A glutamine on a short loop stood out in this site, which was otherwise mostly β-strand, with glycines set among hydrophobic side chains. The target was a cyclic nucleotide-binding domain-containing protein from Rhodospirillales, and the binder was a nanobody. All structures and outcomes here were model predictions, so experiments might show something different.

Target: MNNSARRVIFPKGATVFAEGEPGTTAYVVESGRVAVFKTVKGKRVEIGDVTQGGIFGEMALIDDHPRMASAVAEEETACVIIGKERLSEQLDKAPKGVKVIVNALLGNIRAMGAELAEATVILAHDAD

Starting nanobody: QVQLVESGGGSVQAGGSLRLSCAASGYTIILYVMAWFRQAPGKGDERVAVINAAFEVTNYADSVKGRFTISQDNAKNTVYLQMNSLKPEDTALYYCASKRPTYFSSGPYNWGQGTQVTVSS

Computed backbone of the complex, before any changes:
Amino acid sequence: MNNSARRVIFPKGATVFAEGEPGTTAYVVESGRVAVFKTVKGKRVEIGDVTQGGIFGEMALIDDHPRMASAVAEEETACVIIGKERLSEQLDKAPKGVKVIVNALLGNIRAMGAELAEATVILAHDAD
Amino acid sequence: QVQLVESGGGSVQAGGSLRLSCAASGYTIILYVMAWFRQAPGKGDERVAVINAAFEVTNYADSVKGRFTISQDNAKNTVYLQMNSLKPEDTALYYCASKRPTYFSSGPYNWGQGTQVTVSS
Repeated sequence: MNNSARRVIFPKGATVFAEGEPGTTAYVVESGRVAVFKTVKGKRVEIGDVTQGGIFGEMALIDDHPRMASAVAEEETACVIIGKERLSEQLDKAPKGVKVIVNALLGNIRAMGAELAEATVILAHDAD
Repeated sequence: QVQLVESGGGSVQAGGSLRLSCAASGYTIILYVMAWFRQAPGKGDERVAVINAAFEVTNYADSVKGRFTISQDNAKNTVYLQMNSLKPEDTALYYCASKRPTYFSSGPYNWGQGTQVTVSS
């Protein structure tokens, strides 16, 4: 149980985390905006963005795989930090069937994200 | 079908207080980001308060900080806006809104119909 809420402020342009890194924290945006993207063959492929109340960085805490994507503050952004222990305690209390389904969905999301990012870069190259 | 129904609007003199309620049906609001917006005549929408209750995150527009408080009662599936120290410029149609706390797209909020707040000097 993480019984203290820690806040962090990222200046515009700051990297919150990079794709492929191990992850020990997740975030809830309090103010500002974070872009989420993958890099394929040196090209940035946008997945989306996170604003007030939104959550990001959670996948690595749930399935213990590296960061699926990079996250960058597009403006000054304040976040509440979610520690791995807090999230793991909540998941450990879930019924086994729920945990299995969540992990399967994350596996699907990681595979589809990688395929879509690769396809996006291939199509951009063909247009050049 | 998701429905959001606001109540608690009305007229009050400057310096007064009102509490708005937004009852949700058709889904469980703890799974969502909940927000209050307002639209004054001739102006665009202003987000006044946001809550992610599951992680105890709130955010307020600068114009209402220290005066307004967003809260959520998950047992009643209801979100509230406590508005204190009201000013004439707070006069607006207030509506609650919900969206998933996802990073795919800044997809649109689902909106209620609104409740009028009028603050007289």

Numbering ran sequentially along each chain, with no antibody scheme. Initially, CDR2 residues F55 and V57 covered a hydrophobic patch around target V28, while binder N52 and N59 hydrogen-bonded to the backbones of target G53 and E30, respectively. Binder V50 and N59 lay against that loop glutamine, target Q52, and CDR3 made backbone bonds to target D49 and I55. Each mutant was built from, and compared with, the best design so far, the incumbent.

T58I with Y103S was a predicted improvement, and this mutant became the incumbent. Binder Y103 had contacted target V36, V50 and F56 and paired with the D49 backbone; serine kept only F56. Meanwhile binder F104 gained target M68 and I109, so a smaller neighbour may have let it settle in. Binder position 58 grazed target E30 either way, and neither substitution was tested alone.

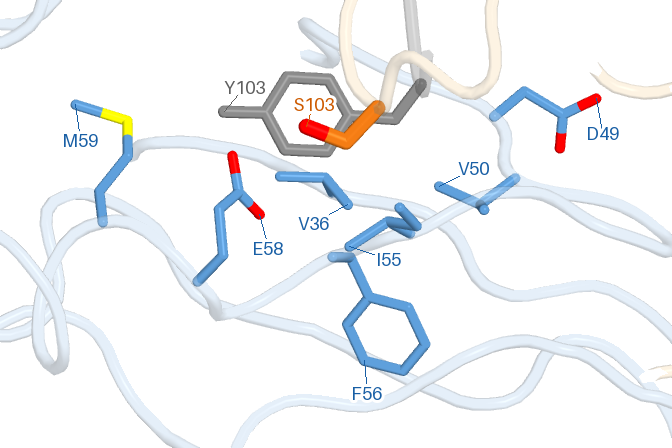
Y103S, with the old side chain gray and the new one orange, near target V36, D49, V50 and F56 in blue. Only one of the repeated predictions is pictured each time, with dashes for its possible hydrogen bonds; the text counts only contacts that most of the models share.

A53P, I58A, S103Y and G107D together gave a large predicted affinity loss. Of the original residues, only S103 had made substantial contact, with target F56. The mutant could not be placed reliably, leaving the cause unresolved.

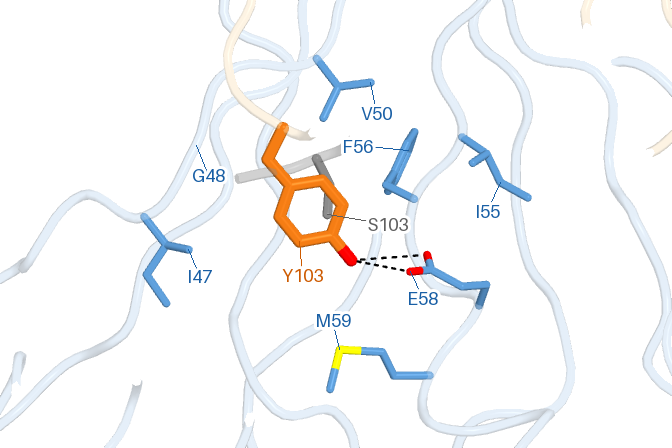
S103Y beside target V50, I55 and F56.

F55E was expected to make the binder much looser than the incumbent. The ring had rested against target V28, I55, I82 and R86, and no convincing complex emerged without it. Burying a carboxylate among hydrophobic residues presumably cost more than the nearby arginine could repay.

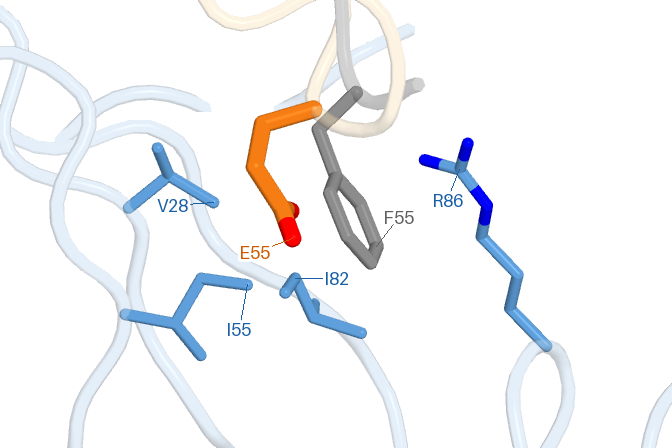
F55E laid onto the earlier design's pose, with target V28, I55, I82 and R86.

The V50P, F55L, S103F and S105Q mutant was predicted to bind far less strongly. It altered residues facing target Q52, the V28 patch, F56 and I47 at once, and its pose was uncertain. Proline, which lacks a backbone NH, may have disturbed the strand leading into CDR2, but nothing isolated that effect.

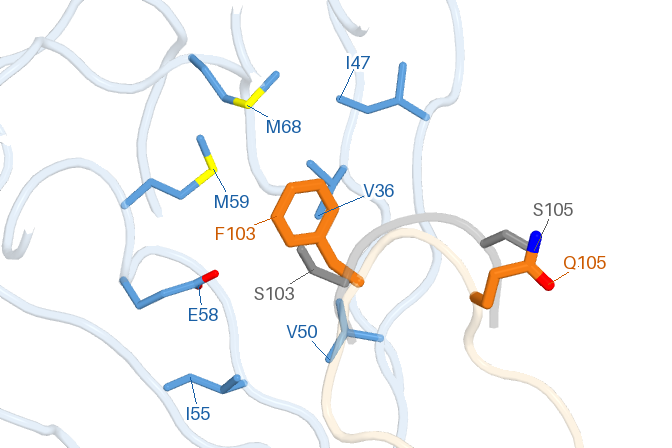
S103F and S105Q near target V36, I47 and M59.

With A53P, T102N, S103Y and G107E engineered in, the nanobody was modelled as a much looser partner. Tyrosine recovered target V50 and the D49 backbone bond, and binder F55 gained a backbone bond to target R86. However, binder N52 shifted its packing from target G53 to I55, while target E30 lost its contact with binder V57 and its bond to binder N59. The other substituted residues made no lasting contact. Disruption around CDR2 may have outweighed the gains.

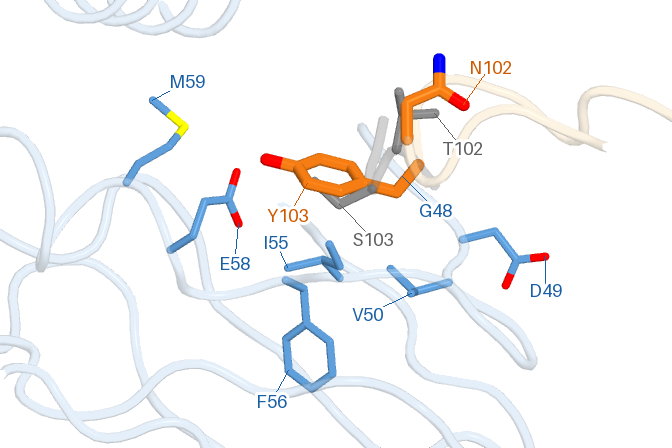
S103Y and T102N beside target D49, V50 and F56.

N59R was a large predicted setback. Arginine formed a salt bridge with target E30, but gave up asparagine's backbone bond and brought its positive charge near target R7. The new ion pair apparently could not cover those costs.

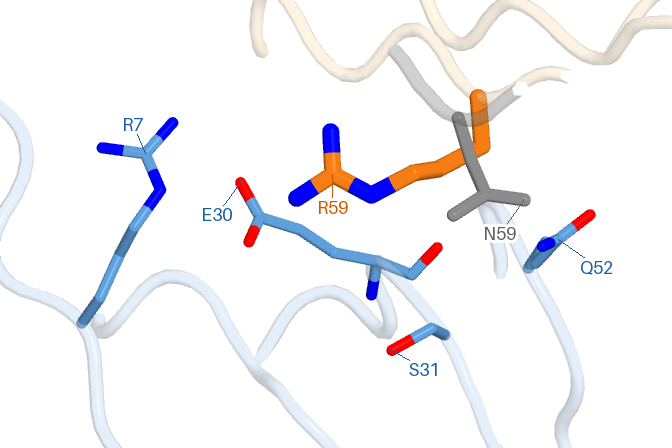
N59R with target R7, E30 and Q52.

N59M led to a predicted affinity loss. Methionine preserved packing against target E30 and Q52, but its side chain could not donate a hydrogen bond. Both single substitutions here therefore pointed to the value of asparagine's bond to the target backbone.

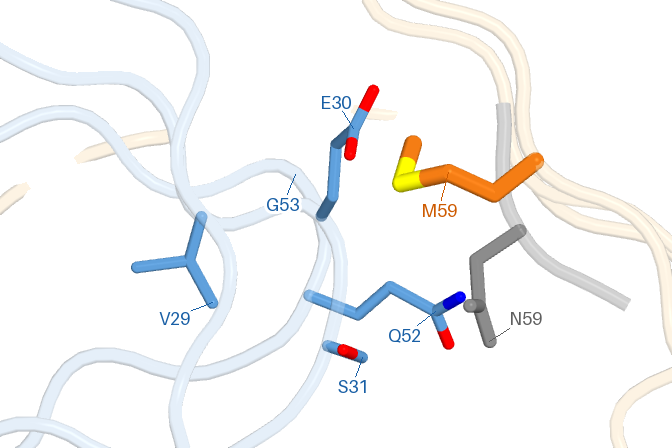
N59M near target E30, S31 and Q52.

V50F with N52E made the binder looser in the prediction. Phenylalanine extended from target Q52 to E30 and G53, while glutamate lost asparagine's bond to target G53. Binder N59 also lost its bond to target E30 and its packing with Q52, perhaps crowded out by the ring.

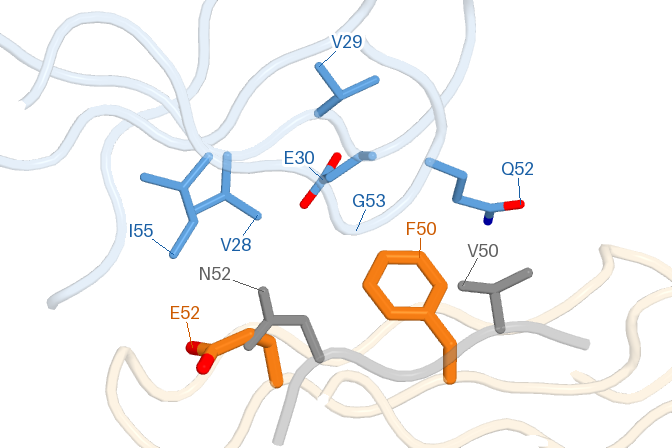
V50F and N52E facing target E30, Q52 and G53.

The A54N, I58L, S103R and S105R mutant was computed to bind much less strongly. Binder R103 exchanged target F56 for V36 and M59, a D49 backbone bond and an E58 salt bridge, while the other substituted residues stayed peripheral. Binder F104 lost target M68, but the contacts did not explain so large a drop.

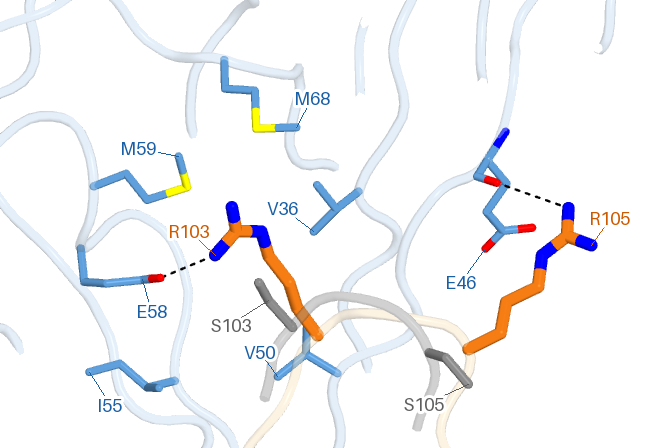
S103R and S105R near target V36, E46, E58 and M59.

Introducing I58S and P101L gave the target a looser predicted partner. Leucine still touched target I55 and added G54, but the backbone bond to I55 disappeared. Binder S103 traded target F56 for a hydrogen bond to E58, binder N59 slipped off target Q52, and binder S58 remained marginal. Proline's rigidity may have been holding CDR3 in register.

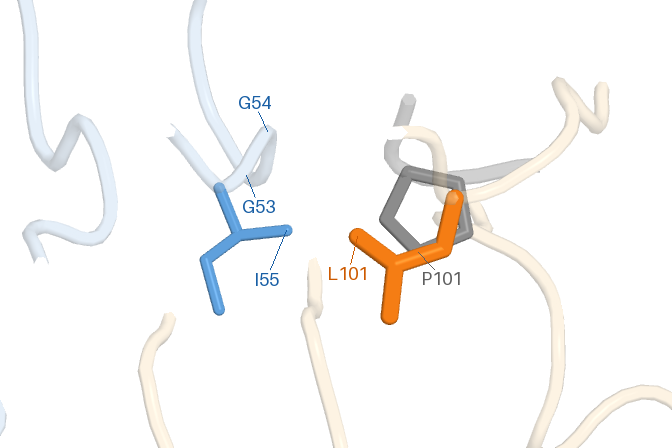
P101L against target G53, G54 and I55.

T102W with S103F was a computed setback. Tryptophan only brushed target I55, despite its size. Phenylalanine left target F56 for V36, I47 and M59 and paired with the D49 backbone, while binder F104 again lost target M68. Bulky neighbours in CDR3 may have competed for space.

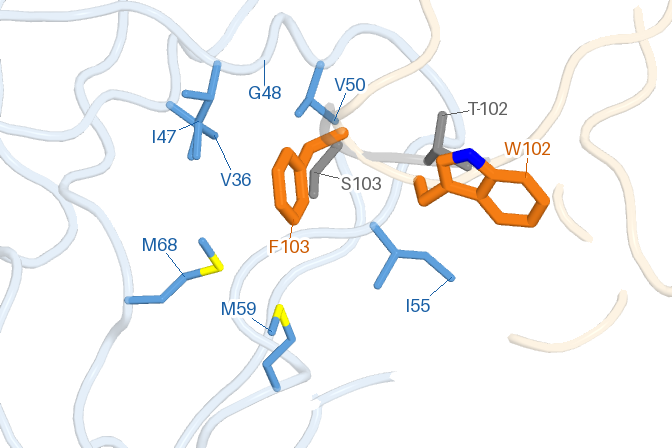
S103F and T102W among target V36, I47, I55 and M59.

V33T, T102G, F104G and S105N produced a large predicted affinity loss, with no dependable pose. Binder V33 had covered target G53, and binder F104 had reached target I47, M68 and I109. Removing that ring while adding two flexible glycines plausibly loosened CDR3, though the effects were inseparable.

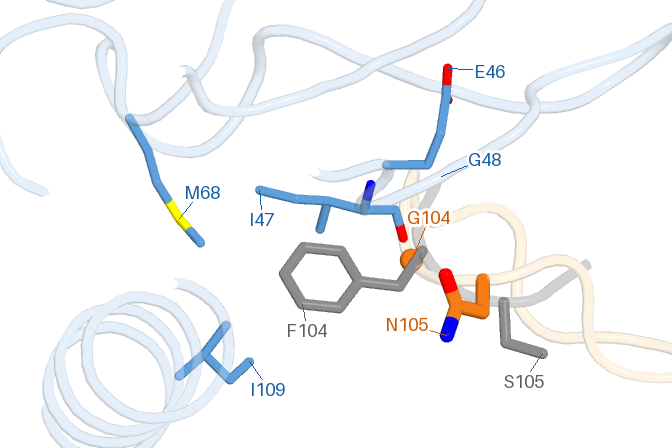
F104G and S105N near target I47, M68 and I109.

A53V was predicted to make the binder tighter, and it was carried into the new incumbent. Neither alanine nor valine touched the target consistently, so direct contacts offered no explanation. Valine may have steadied CDR2 from within.

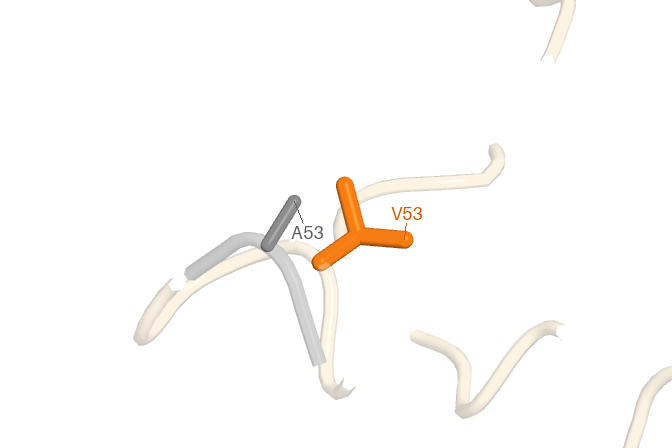
A53V, with no target residue close enough to be drawn.

The V33A, F55W, F104Y and S105Y mutant was expected to bind far less strongly. Tryptophan retained target V28, I82 and R86 but lost I55, and binder Y104 kept target I47 without M68 or I109. Contacts at binder positions 33 and 105 were unchanged. The enlarged rings seemed to fit their hydrophobic surroundings less well.

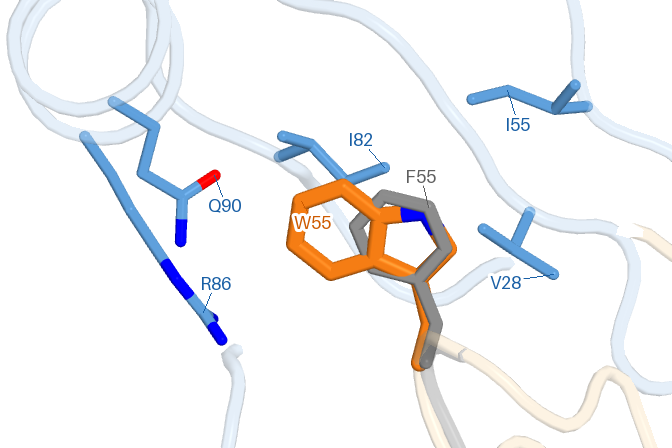
F55W with target V28, I55, I82 and R86.

With V53A and S103Y built in, the nanobody became a looser predicted partner. Tyrosine added target V36, I47 and V50 to serine's F56 contact, while binder N52 lost target V28. Because this also undid the favorable valine substitution, tyrosine could not be blamed alone.

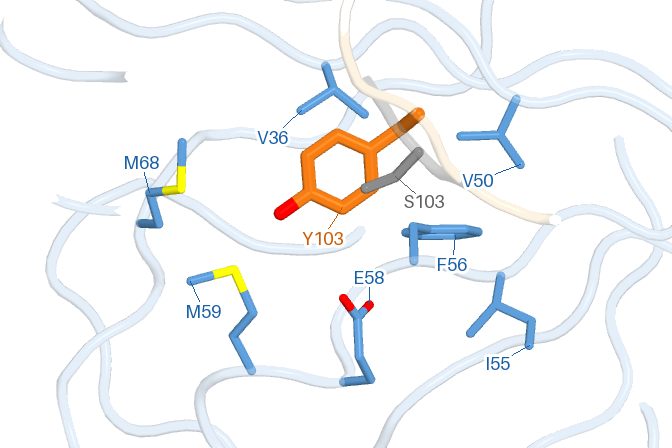
S103Y near target V36, V50 and F56.

V57Y was a major predicted setback. Valine had fitted against target V28, E30 and V80, whereas the tyrosine mutant found no trustworthy placement. The space was probably too small for the ring.

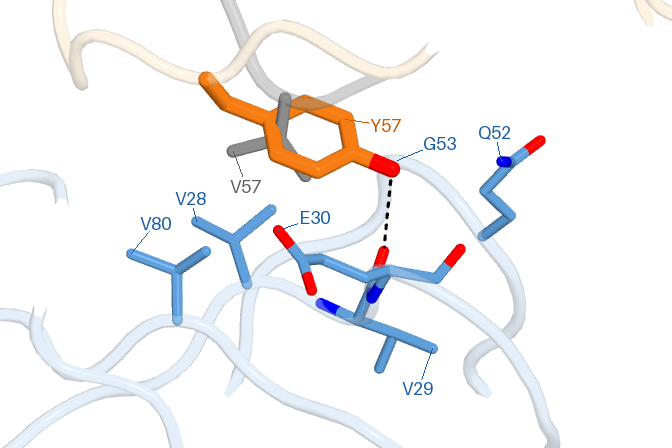
V57Y facing target V28, E30 and V80.

F55W plus F104K brought a predicted affinity loss. Tryptophan again missed target I55, and lysine exchanged target I47, M68 and I109 for G48. Binder S103 also lost target F56. New hydrogen bonds from binder S105 to target D49 and T51 apparently did not compensate.

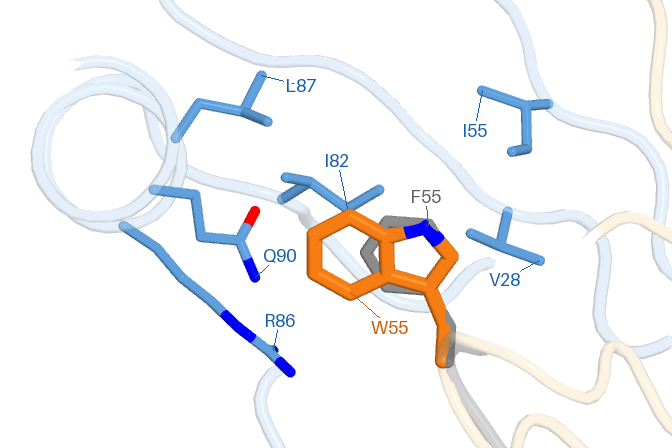
F55W beside target V28, I55, I82, R86 and L87.

K99R, S105N, G107E and P108Y together made a tighter binder in the model, and all were kept. Where lysine had grazed target T51, arginine bonded to the target Q52 backbone. Binder N105 and Y108 lightly touched target D49 and Q52, respectively, and binder E107 made no steady contact. Binder F104 gave up target I47, M68 and I109 for a backbone bond with D49, while binder S106 bonded to the backbones of target D49 and T51. CDR3 seemed to have traded hydrophobic packing for hydrogen bonds, though no single substitution could take the credit.

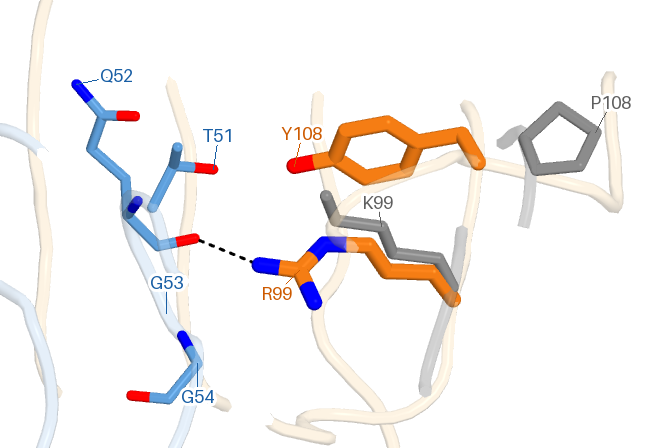
K99R and P108Y near target T51, Q52 and G53.

That mutant was the best overall, predicted to be far better than the start. It carried A53V, T58I, K99R, Y103S, S105N, G107E and P108Y, and its interface was modelled with confidence.

Final nanobody: QVQLVESGGGSVQAGGSLRLSCAASGYTIILYVMAWFRQAPGKGDERVAVINVAFEVINYADSVKGRFTISQDNAKNTVYLQMNSLKPEDTALYYCASRRPTSFNSEYYNWGQGTQVTVSS

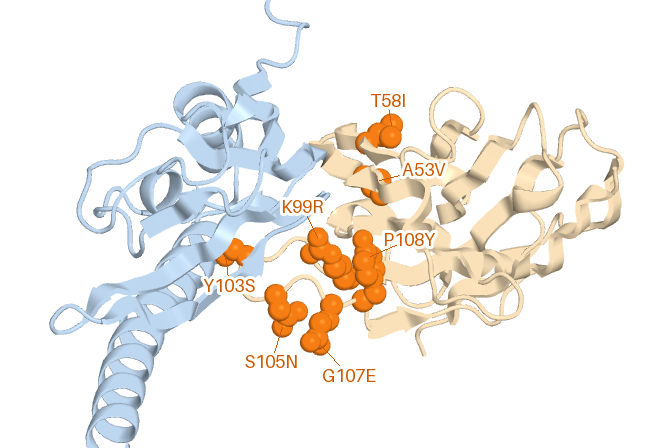
The final complex, with the target pale blue, the binder pale orange and side chains that differ from the start as orange spheres.

The predictions favored a closely fitted CDR2: phenylalanine at binder position 55 against target V28, I55, I82 and R86, compact valine at 57, and asparagines at 52 and 59 to bond with the target backbone. Binder V53 helped without direct contact. Binder V33 covered target G53, while binder V50, N59, R99 and framework R47 surrounded target Q52.

In CDR3, they favored R99, P101, a small S103 and S106, bonding along the target backbone from D49 to I55, although that evidence came from combined substitutions and the final pose. Hydrophobic packing by binder F104 was dispensable in that arrangement. The clearest things to avoid in the binder were negative charge at 55, a large ring at 57 and loss of the backbone-directed hydrogen bond at 59. Tryptophan at 55, new prolines in CDR2 and bulk put back at 103 were also suspect, since every mutant carrying them fared worse, even when it gained contacts.